How do you grip a protein surface made mostly of loops, where greasy side chains sit among charges and exposed backbone? A binder has to cover the grease while compensating the polar groups for the water they lose. Here that surface belongs to a macro domain-containing protein from an unclassified tailed phage (Caudoviricetes), and the binder is a nanobody. Every structure and binding effect below is computed, and nothing has been measured.

Target: MILKHERLSYKRGLVGNEIFMFTANSTIRANGNLVMGAGCAKSVRDFYQGIDKQFGDKIVNLQEFNTTFVKWKEQWIGAFQTKLHWQKESPLYLVRDGVEKLTRIANERPQWIFHLPCPAVNHGGQSVDDVLPLLEQLPNNVIVYSDK

Starting nanobody: QVQLQESGGGLVQAGGSLRLSCAASGGTSGLQQMAWFRQAPGKAREFAAGILIGYGSTDYEDSVKGRFTISRDNAKNTMYLQMNSLKPEDTAVYYCAAPAPNVIILGGVAKYFAYWGKGTQVTVSS

Computed backbone of the complex, before any changes:
């Protein structure tokens, strides 16, 4: 993986081979929308209007969530699961499982660039020092953003 | 692969009590939520009560609040519904349900629940 010491901004334009990702819980509202009420998930919801419904519809039909993608208009957006319930801290095993899946996806698509905020550290309650070693297996077409 | 099996249904007089059980087996790893739905004759399947596994948080449909209590024995992977002060309008088939592993559903929307038991009949006579 490539580490950038800055906050990921969802406002910048993307080249067609770039994918923005956000860190996600797996809690679905009564209306079918994924809970995306805080942090980078809220930024994605605000910028990509309606995407919370697309993720909710997808997630309820998956056998295994961990990491999944939806197409919003002509843009792919990825969810990296770090939580189960939106109000609780992120267990490290979810980060480990998500990294394993993203590693496979990114290796299969070496022409694609994945932009990932550092998982589980802000609202997830994990230290950067505990999370970064789990990210080491990510290939170099994954850019991880940490403002610490 | 989650398998859900209800038990404890039956015939009871109004004002009486029943206790339903739902045993979960198979691929229960990652299961985060279980719920009871009920289907009265000629009606849609409706949410009655739900519990978050691990967190223990509970939720109830308004018509059963104060009369029904949902609980769970984590060691046995078994959910219970204690039904007190039963009324004839509680007559229904009661279903145990769960979402896919690692998914939590806010609110009682049946179509988002992936796994269902076969149901157990509760009949409340006047």
């Amino acid at each position: 993986m490539i580490l950038k010491h800055e906050r990921l901004s969802y406002k910048r334009g993307l080249v067609g081979n770039e994918i923005f990702m956000f860190t996600a819980n797996s809690t679905i509202r009564a209306n079918g929308n994924l809970v995306m009420g805080a942090g980078c998930a809220k930024s994605v919801r605000d910028f990509y209007q309606g995407i919370d419904k697309q993720f909710g519809d997808k997630i309820v039909n998956l056998q295994e969530f961990n990491t999944t993608f939806v197409k919003w208009k002509e843009q792919w957006i990825g969810a990296f699961q770090t939580k189960l319930h939106w109000q609780k801290e992120s267990p490290l095993y979810l980060v480990r499982d998500g990294v394993e899946k993203l590693t496979r996806i990114a290796n299969e698509r070496p022409q694609w660039i994945f932009h990932l905020p550092c998982p589980a550290v802000n609202h997830g309650g994990q230290s950067v020092d505990d999370v970064l070693p789990l990210l080491e297996q990510l290939p170099n077409n994954v850019i991880v953003y940490s403002d610490k | 692969q989650v398998q859900l099996q209800e038990s404890g249904g039956g015939l009871v007089q109004a004002g009486g009590s029943l206790r339903l059980s739902c045993a979960a087996s198979g691929g229960t790893s990652g299961l985060q939520q279980m719920a009871w739905f009920r289907q009265a004759p000629g009606k849609a399947r409706e949410f009655a009560a739900g519990i978050l596994i691990g967190y223990g948080s509970t939720d109830y449909e308004d018509s059963v609040k104060g009369r029904f209590t949902i609980s769970r024995d984590n060691a046995k992977n078994t959910m219970y519904l204690q039904m007190n002060s039963l009324k004839p309008e509680d007559t229904a088939v009661y279903y145990c349900a769960a979402p896919a592993p690692n998914v939590i559903i806010l609110g009682g929307v049946a179509k988002y629940f992936a796994y269902w038991g076969k149901g157990t009949q509760v009949t409340v006579s006047s």

Numbering runs sequentially along each chain. In the starting model, the binder's CDR3 loop lies along target residues S26 to A30, making backbone hydrogen bonds through N102, I104 and L106. A script picks the swaps, and each mutant is built on and compared with the best design so far, called the reference.

Problem: Does Q32M+Y55E+L106Y favour binding or disfavour it?

Solution: It strongly disfavours it, by prediction. In the reference, Q32 (CDR1) rests on target L84, Y55 (CDR2) on target H85 and K88, and L106 on target T27 to R29. The mutant has no reliable pose, so the blame cannot be assigned.

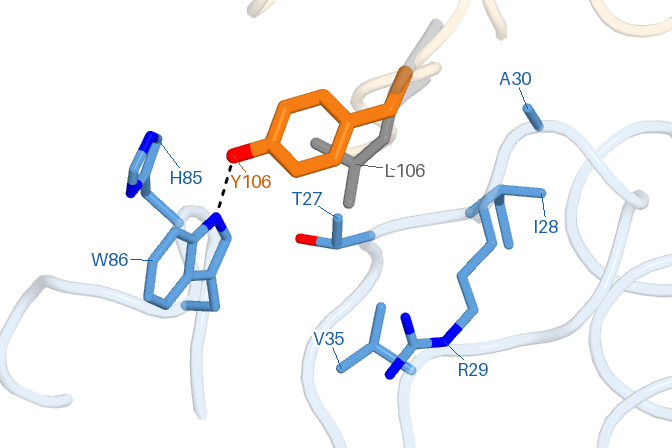
L106Y near target T27 to A30, with the old side chain gray, the new one orange and target residues blue. These views use one predicted model apiece and draw its polar contacts as dashes; a bond that most other predictions lack is treated as absent in the text.

Problem: If you tried L106G, what would you anticipate for binding?

Solution: A predicted decline, again without a trustworthy pose. Glycine could still make leucine's backbone hydrogen bonds to target I28 and A30, so the cost probably lies in lost side-chain packing or a floppier loop.

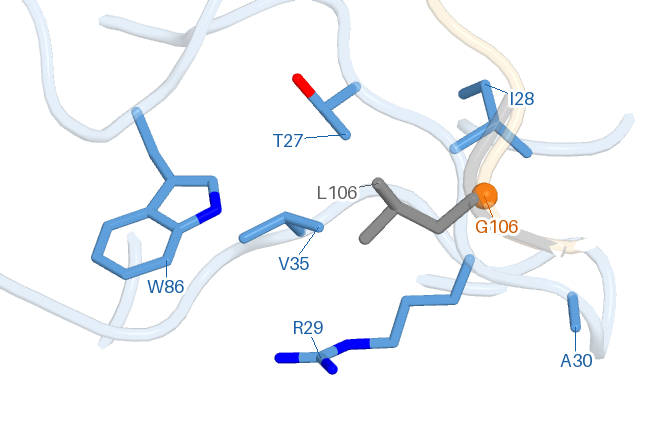
L106G beside target T27 to A30.

Problem: Which direction does predicted binding move with Y112E?

Solution: Downward. This CDR3 ring covers target G32 and V60. The mutant's placement is uncertain, but a carboxylate plausibly makes a poor cover for such a nonpolar patch.

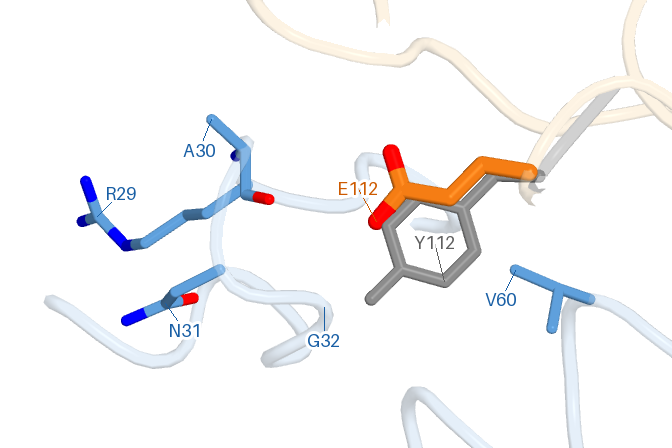
Y112E, laid onto the earlier pose, near target G32 and V60.

Problem: Does N102Y+I104D+V109D improve complementarity with the target?

Solution: No, predicted binding worsens sharply, and no dependable pose emerges. I104 normally nestles against target T27, L84 and H85, and V109 against target A30. Burying aspartates there could be costly, though the bulky Y102 may contribute too.

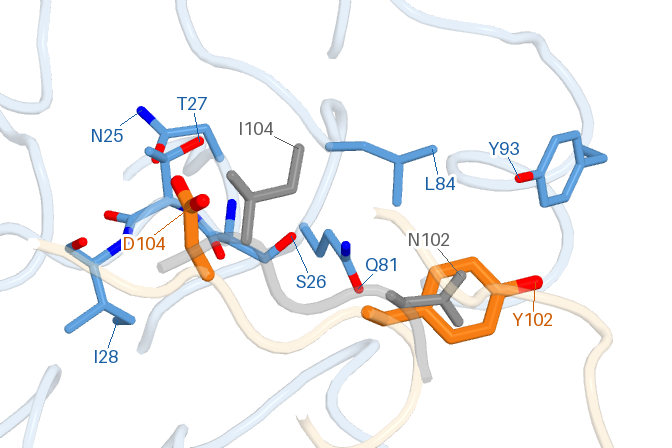
I104D and N102Y, laid onto the earlier pose, near target S26, I28 and L84.

Problem: Would Q32R+N102L+L106R bind weaker than the reference, or stronger?

Solution: Weaker, the model suggests. Both binder positions 32 and 102 had leaned on target L84, and position 106 now brings a positive charge toward target R29. Repulsion is possible, but the pose is too uncertain to tell.

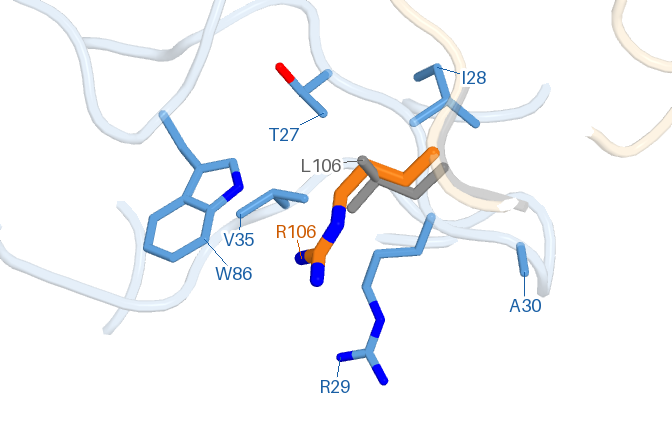
L106R near target T27, I28 and R29.

Problem: Does Q32N+A100Y+P101K bind less well than the reference?

Solution: No, it is predicted to bind far better and becomes the reference. Where A100 only grazed target L62, Y100 spreads across target V60 to Q63, and binder V103 now reaches target I59. N32 keeps the contact with target L84, while K101 merely brushes target Q63. The added aromatic surface is the likeliest explanation, although the swaps are not tested separately.

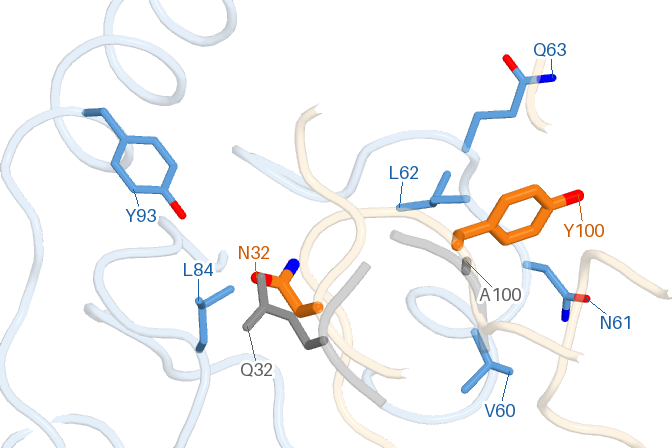
A100Y and Q32N with target V60 to Q63 and L84.

Problem: Does S57D favour binding or disfavour it?

Solution: It favours predicted binding and is carried forward. This CDR2 serine had no lasting contact, whereas aspartate forms a salt bridge with target K88. The charge pair apparently outweighs the loss of binder Y55's packing on target H85.

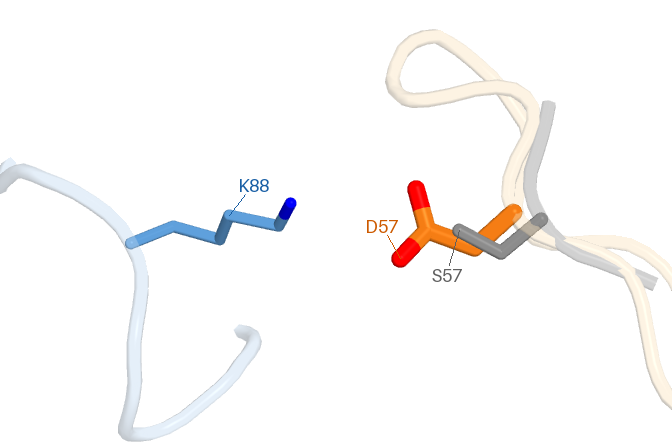
S57D beside target K88.

Problem: What would you anticipate from N32Y+N102M+L106P?

Solution: A steep predicted decline. Y32 gains a hydrogen bond to target Y93, but M102 loses the reference's backbone bond to target Q81. Proline has no amide hydrogen to donate, and the backbone pairing between position 106 and target I28 disappears, a likely part of the damage.

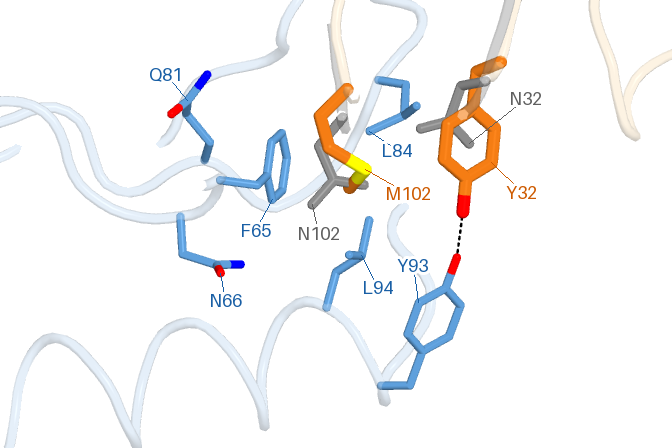
N102M and N32Y among target F65, Q81, L84 and Y93.

Problem: Which way does predicted binding move with N32F+D57Y+L106F?

Solution: Far downward. F32 stays on target L84, and F106 reaches target W86 but stops packing on I28. Y57 trades the salt bridge to target K88 for packing and a hydrogen bond, and binder Y112 loses its bond to the backbone of target G32. Extra aromatic contact does not seem to repay these losses.

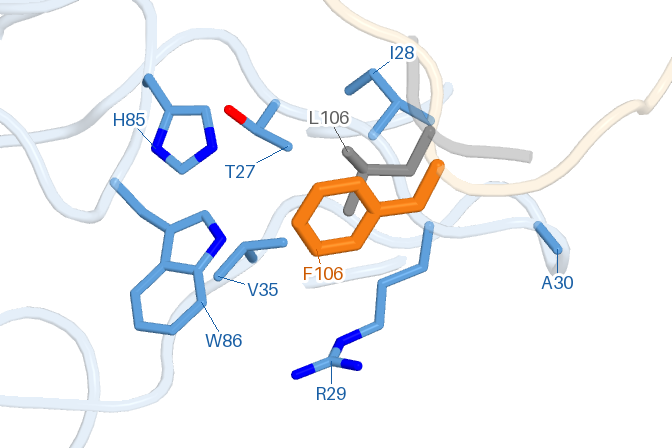
L106F near target I28, R29 and W86.

Problem: Does Y100T+V103L+I104L improve complementarity?

Solution: No, modelled binding is much worse. T100 hydrogen-bonds to the backbone of target V60 and L62, and L103 touches more of the target than valine did. However, the ring at 100 is gone, and L104 keeps its backbone bonds while leaving target T27 and L84. Shape may matter more here than new polar contacts.

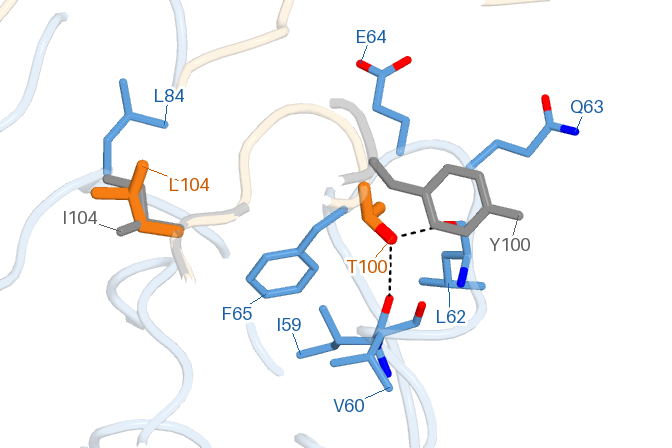
Y100T and I104L with target V60, L62, Q63 and L84.

Problem: Would N32L+L52F+Y112M bind weaker or stronger?

Solution: Much weaker, by prediction. L32 still meets target L84, but F52 in CDR2 finds no steady partner. M112 only skims the target around G32, giving up tyrosine's packing and hydrogen bond. A flexible chain seems a poor substitute for the flat ring.

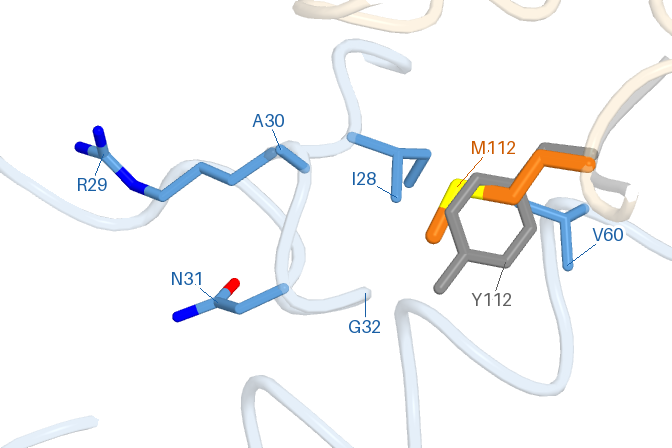
Y112M near target G32 and V60.

Problem: Does I104V+I105V+V109L bind less well than the reference?

Solution: Yes, the prediction is far poorer. V104 keeps its backbone bonds but loses target H85, V105 slips away from target I28, and the larger L109 sits only loosely against target A30. Even conservative swaps can add up, which suggests a close fit along this stretch.

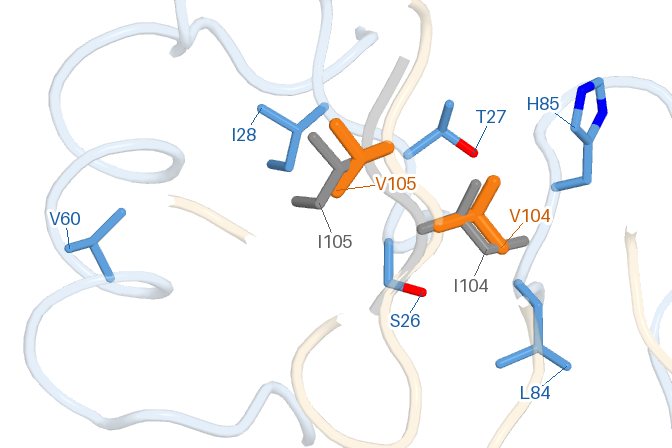
I104V and I105V near target I28, L84 and H85.

Problem: Does G107R favour binding or disfavour it?

Solution: It disfavours predicted binding. Arginine packs against target A30, which glycine hardly reached, so the contacts do not explain the loss. The CDR3 loop may need glycine's backbone freedom.

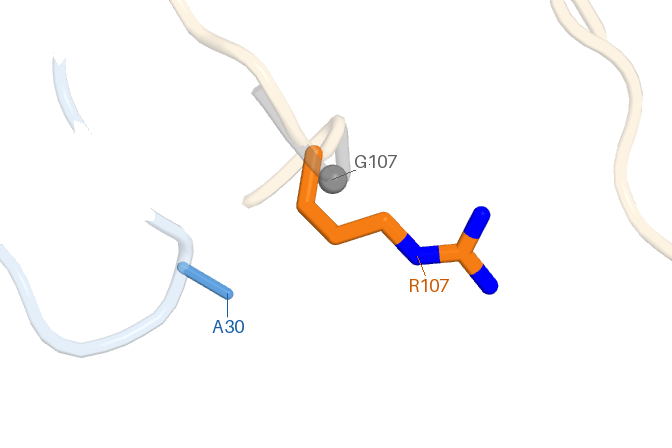
G107R beside target A30.

Problem: If you tried N102Q, what would you anticipate?

Solution: Essentially no predicted change, so the reference stays. Glutamine keeps the backbone bonds to target S26 and Q81 and the packing on L84. It adds a hydrogen bond to target N66, which perhaps only replaces one to water.

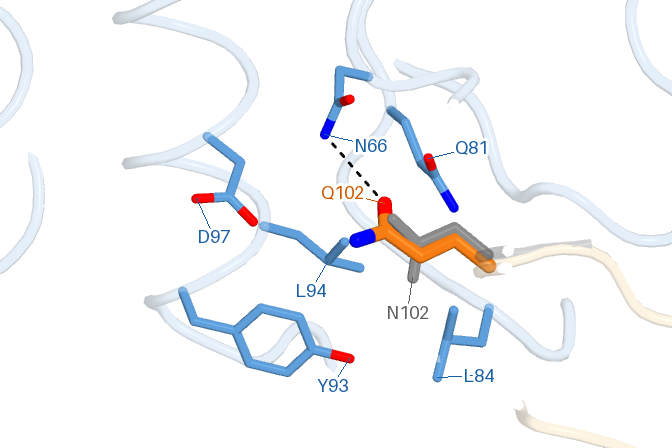
N102Q near target N66, Q81 and L84.

Problem: Where does predicted binding go with D57Y+Y100R+Y112W?

Solution: Sharply down, with no credible pose. The swaps remove the charge partner of target K88 and alter both rings that meet target V60. Any of them could be responsible.

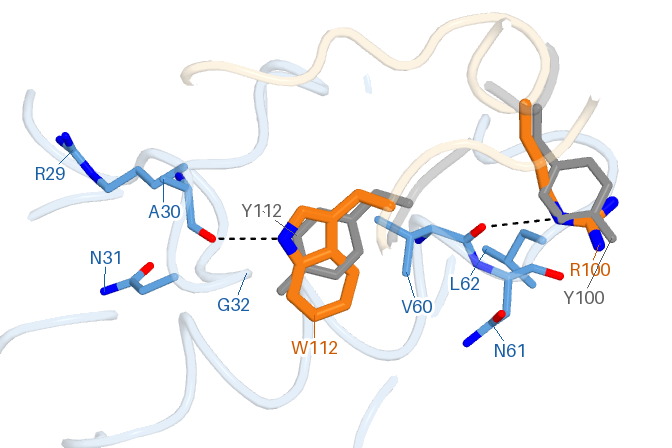
Y112W and Y100R near target G32 and V60 to L62.

Problem: Does K101H+I105H+L106Q improve complementarity?

Solution: No, computed binding falls a long way. H101 remains peripheral, H105 extends to target V60, and Q106 keeps backbone pairing with target I28 but no longer packs on it. Binder Y100 also loses target V60, and Y112 its hydrogen bond. Polar side chains at 105 and 106 may suit this greasy stretch poorly.

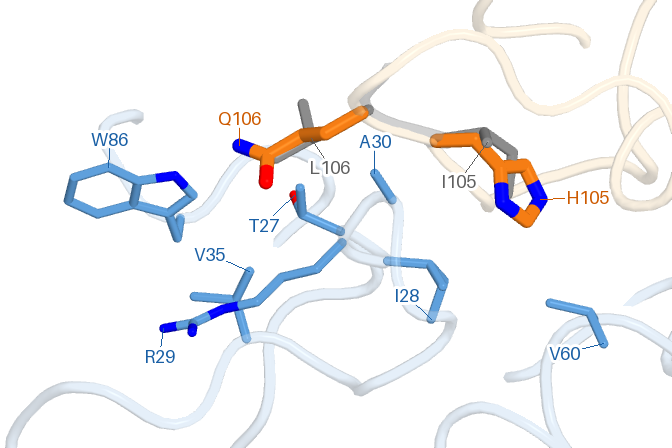
L106Q and I105H with target T27 to A30 and V60.

Problem: Would G30S+N102Q+Y112F bind weaker or stronger?

Solution: Stronger, the model predicts, and all three swaps are kept. F112 still covers target G32 and V60, so tyrosine's hydroxyl appears dispensable. S30 in CDR1 makes no steady contact, and Q102 retains only its backbone bond to target S26. Binder L52 settles on target H85, and V103 takes over from Y100 on target V60. The contacts do not clearly explain the gain, and N102Q alone was neutral.

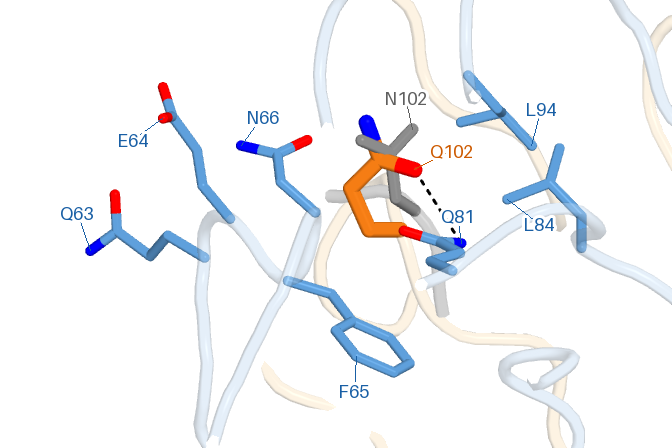
N102Q among target F65, N66, Q81 and L84.

Problem: Does V103A bind less well than the reference?

Solution: No, about as well by prediction, and it is not adopted. Alanine gives up packing on target I59 and V60, while binder L106 picks up target R29. Either these changes offset each other or valine contributes little.

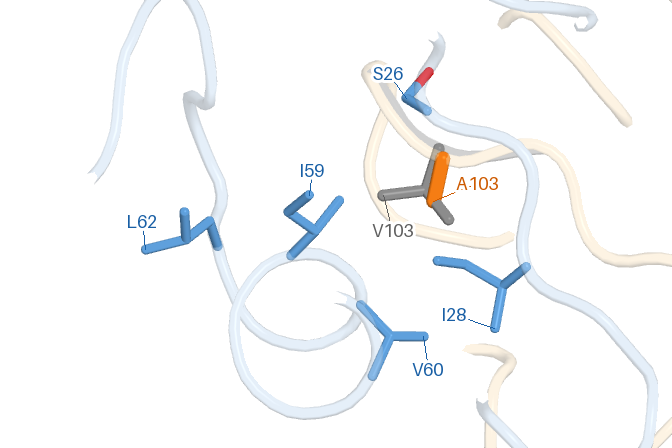
V103A near target S26, I59 and V60.

The best design is therefore G30S+Q32N+S57D+A100Y+P101K+N102Q+Y112F, with a confidently modelled interface and far better predicted binding than the start.

Final nanobody: QVQLQESGGGLVQAGGSLRLSCAASGGTSSLNQMAWFRQAPGKAREFAAGILIGYGDTDYEDSVKGRFTISRDNAKNTMYLQMNSLKPEDTAVYYCAAPYKQVIILGGVAKFFAYWGKGTQVTVSS

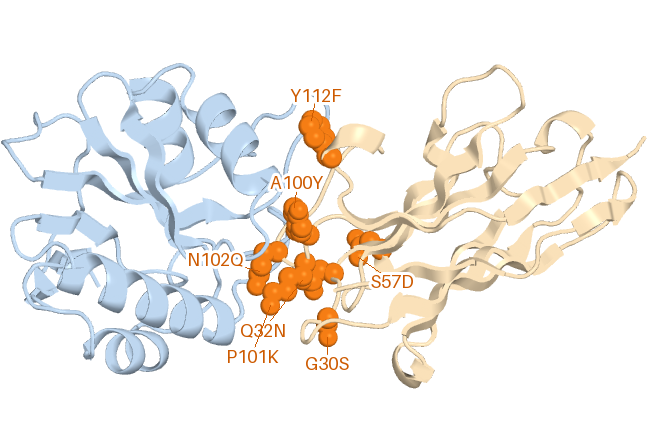
The final complex, with the target pale blue, the binder pale orange and side chains that differ from the start as orange spheres.

So what does this target want? The predictions favour a CDR3 that pairs its backbone with target S26 and I28, supported by the closely fitting aliphatic side chains of I104, I105, L106 and V109. They favour a tyrosine at binder position 100 across target N61 to Q63, phenylalanine or tyrosine at 112 over target G32 and V60, and an aspartate at 57 facing target K88. Asparagine at 32 sits comfortably on target L84, position 102 accepts either amide, and 103 tolerates alanine.

They argue against replacing L106, putting arginine in place of G107, or bringing charge onto the nonpolar patches. Resizing the aliphatic residues from 104 to 109 also looks risky, though much of that evidence comes from combined swaps.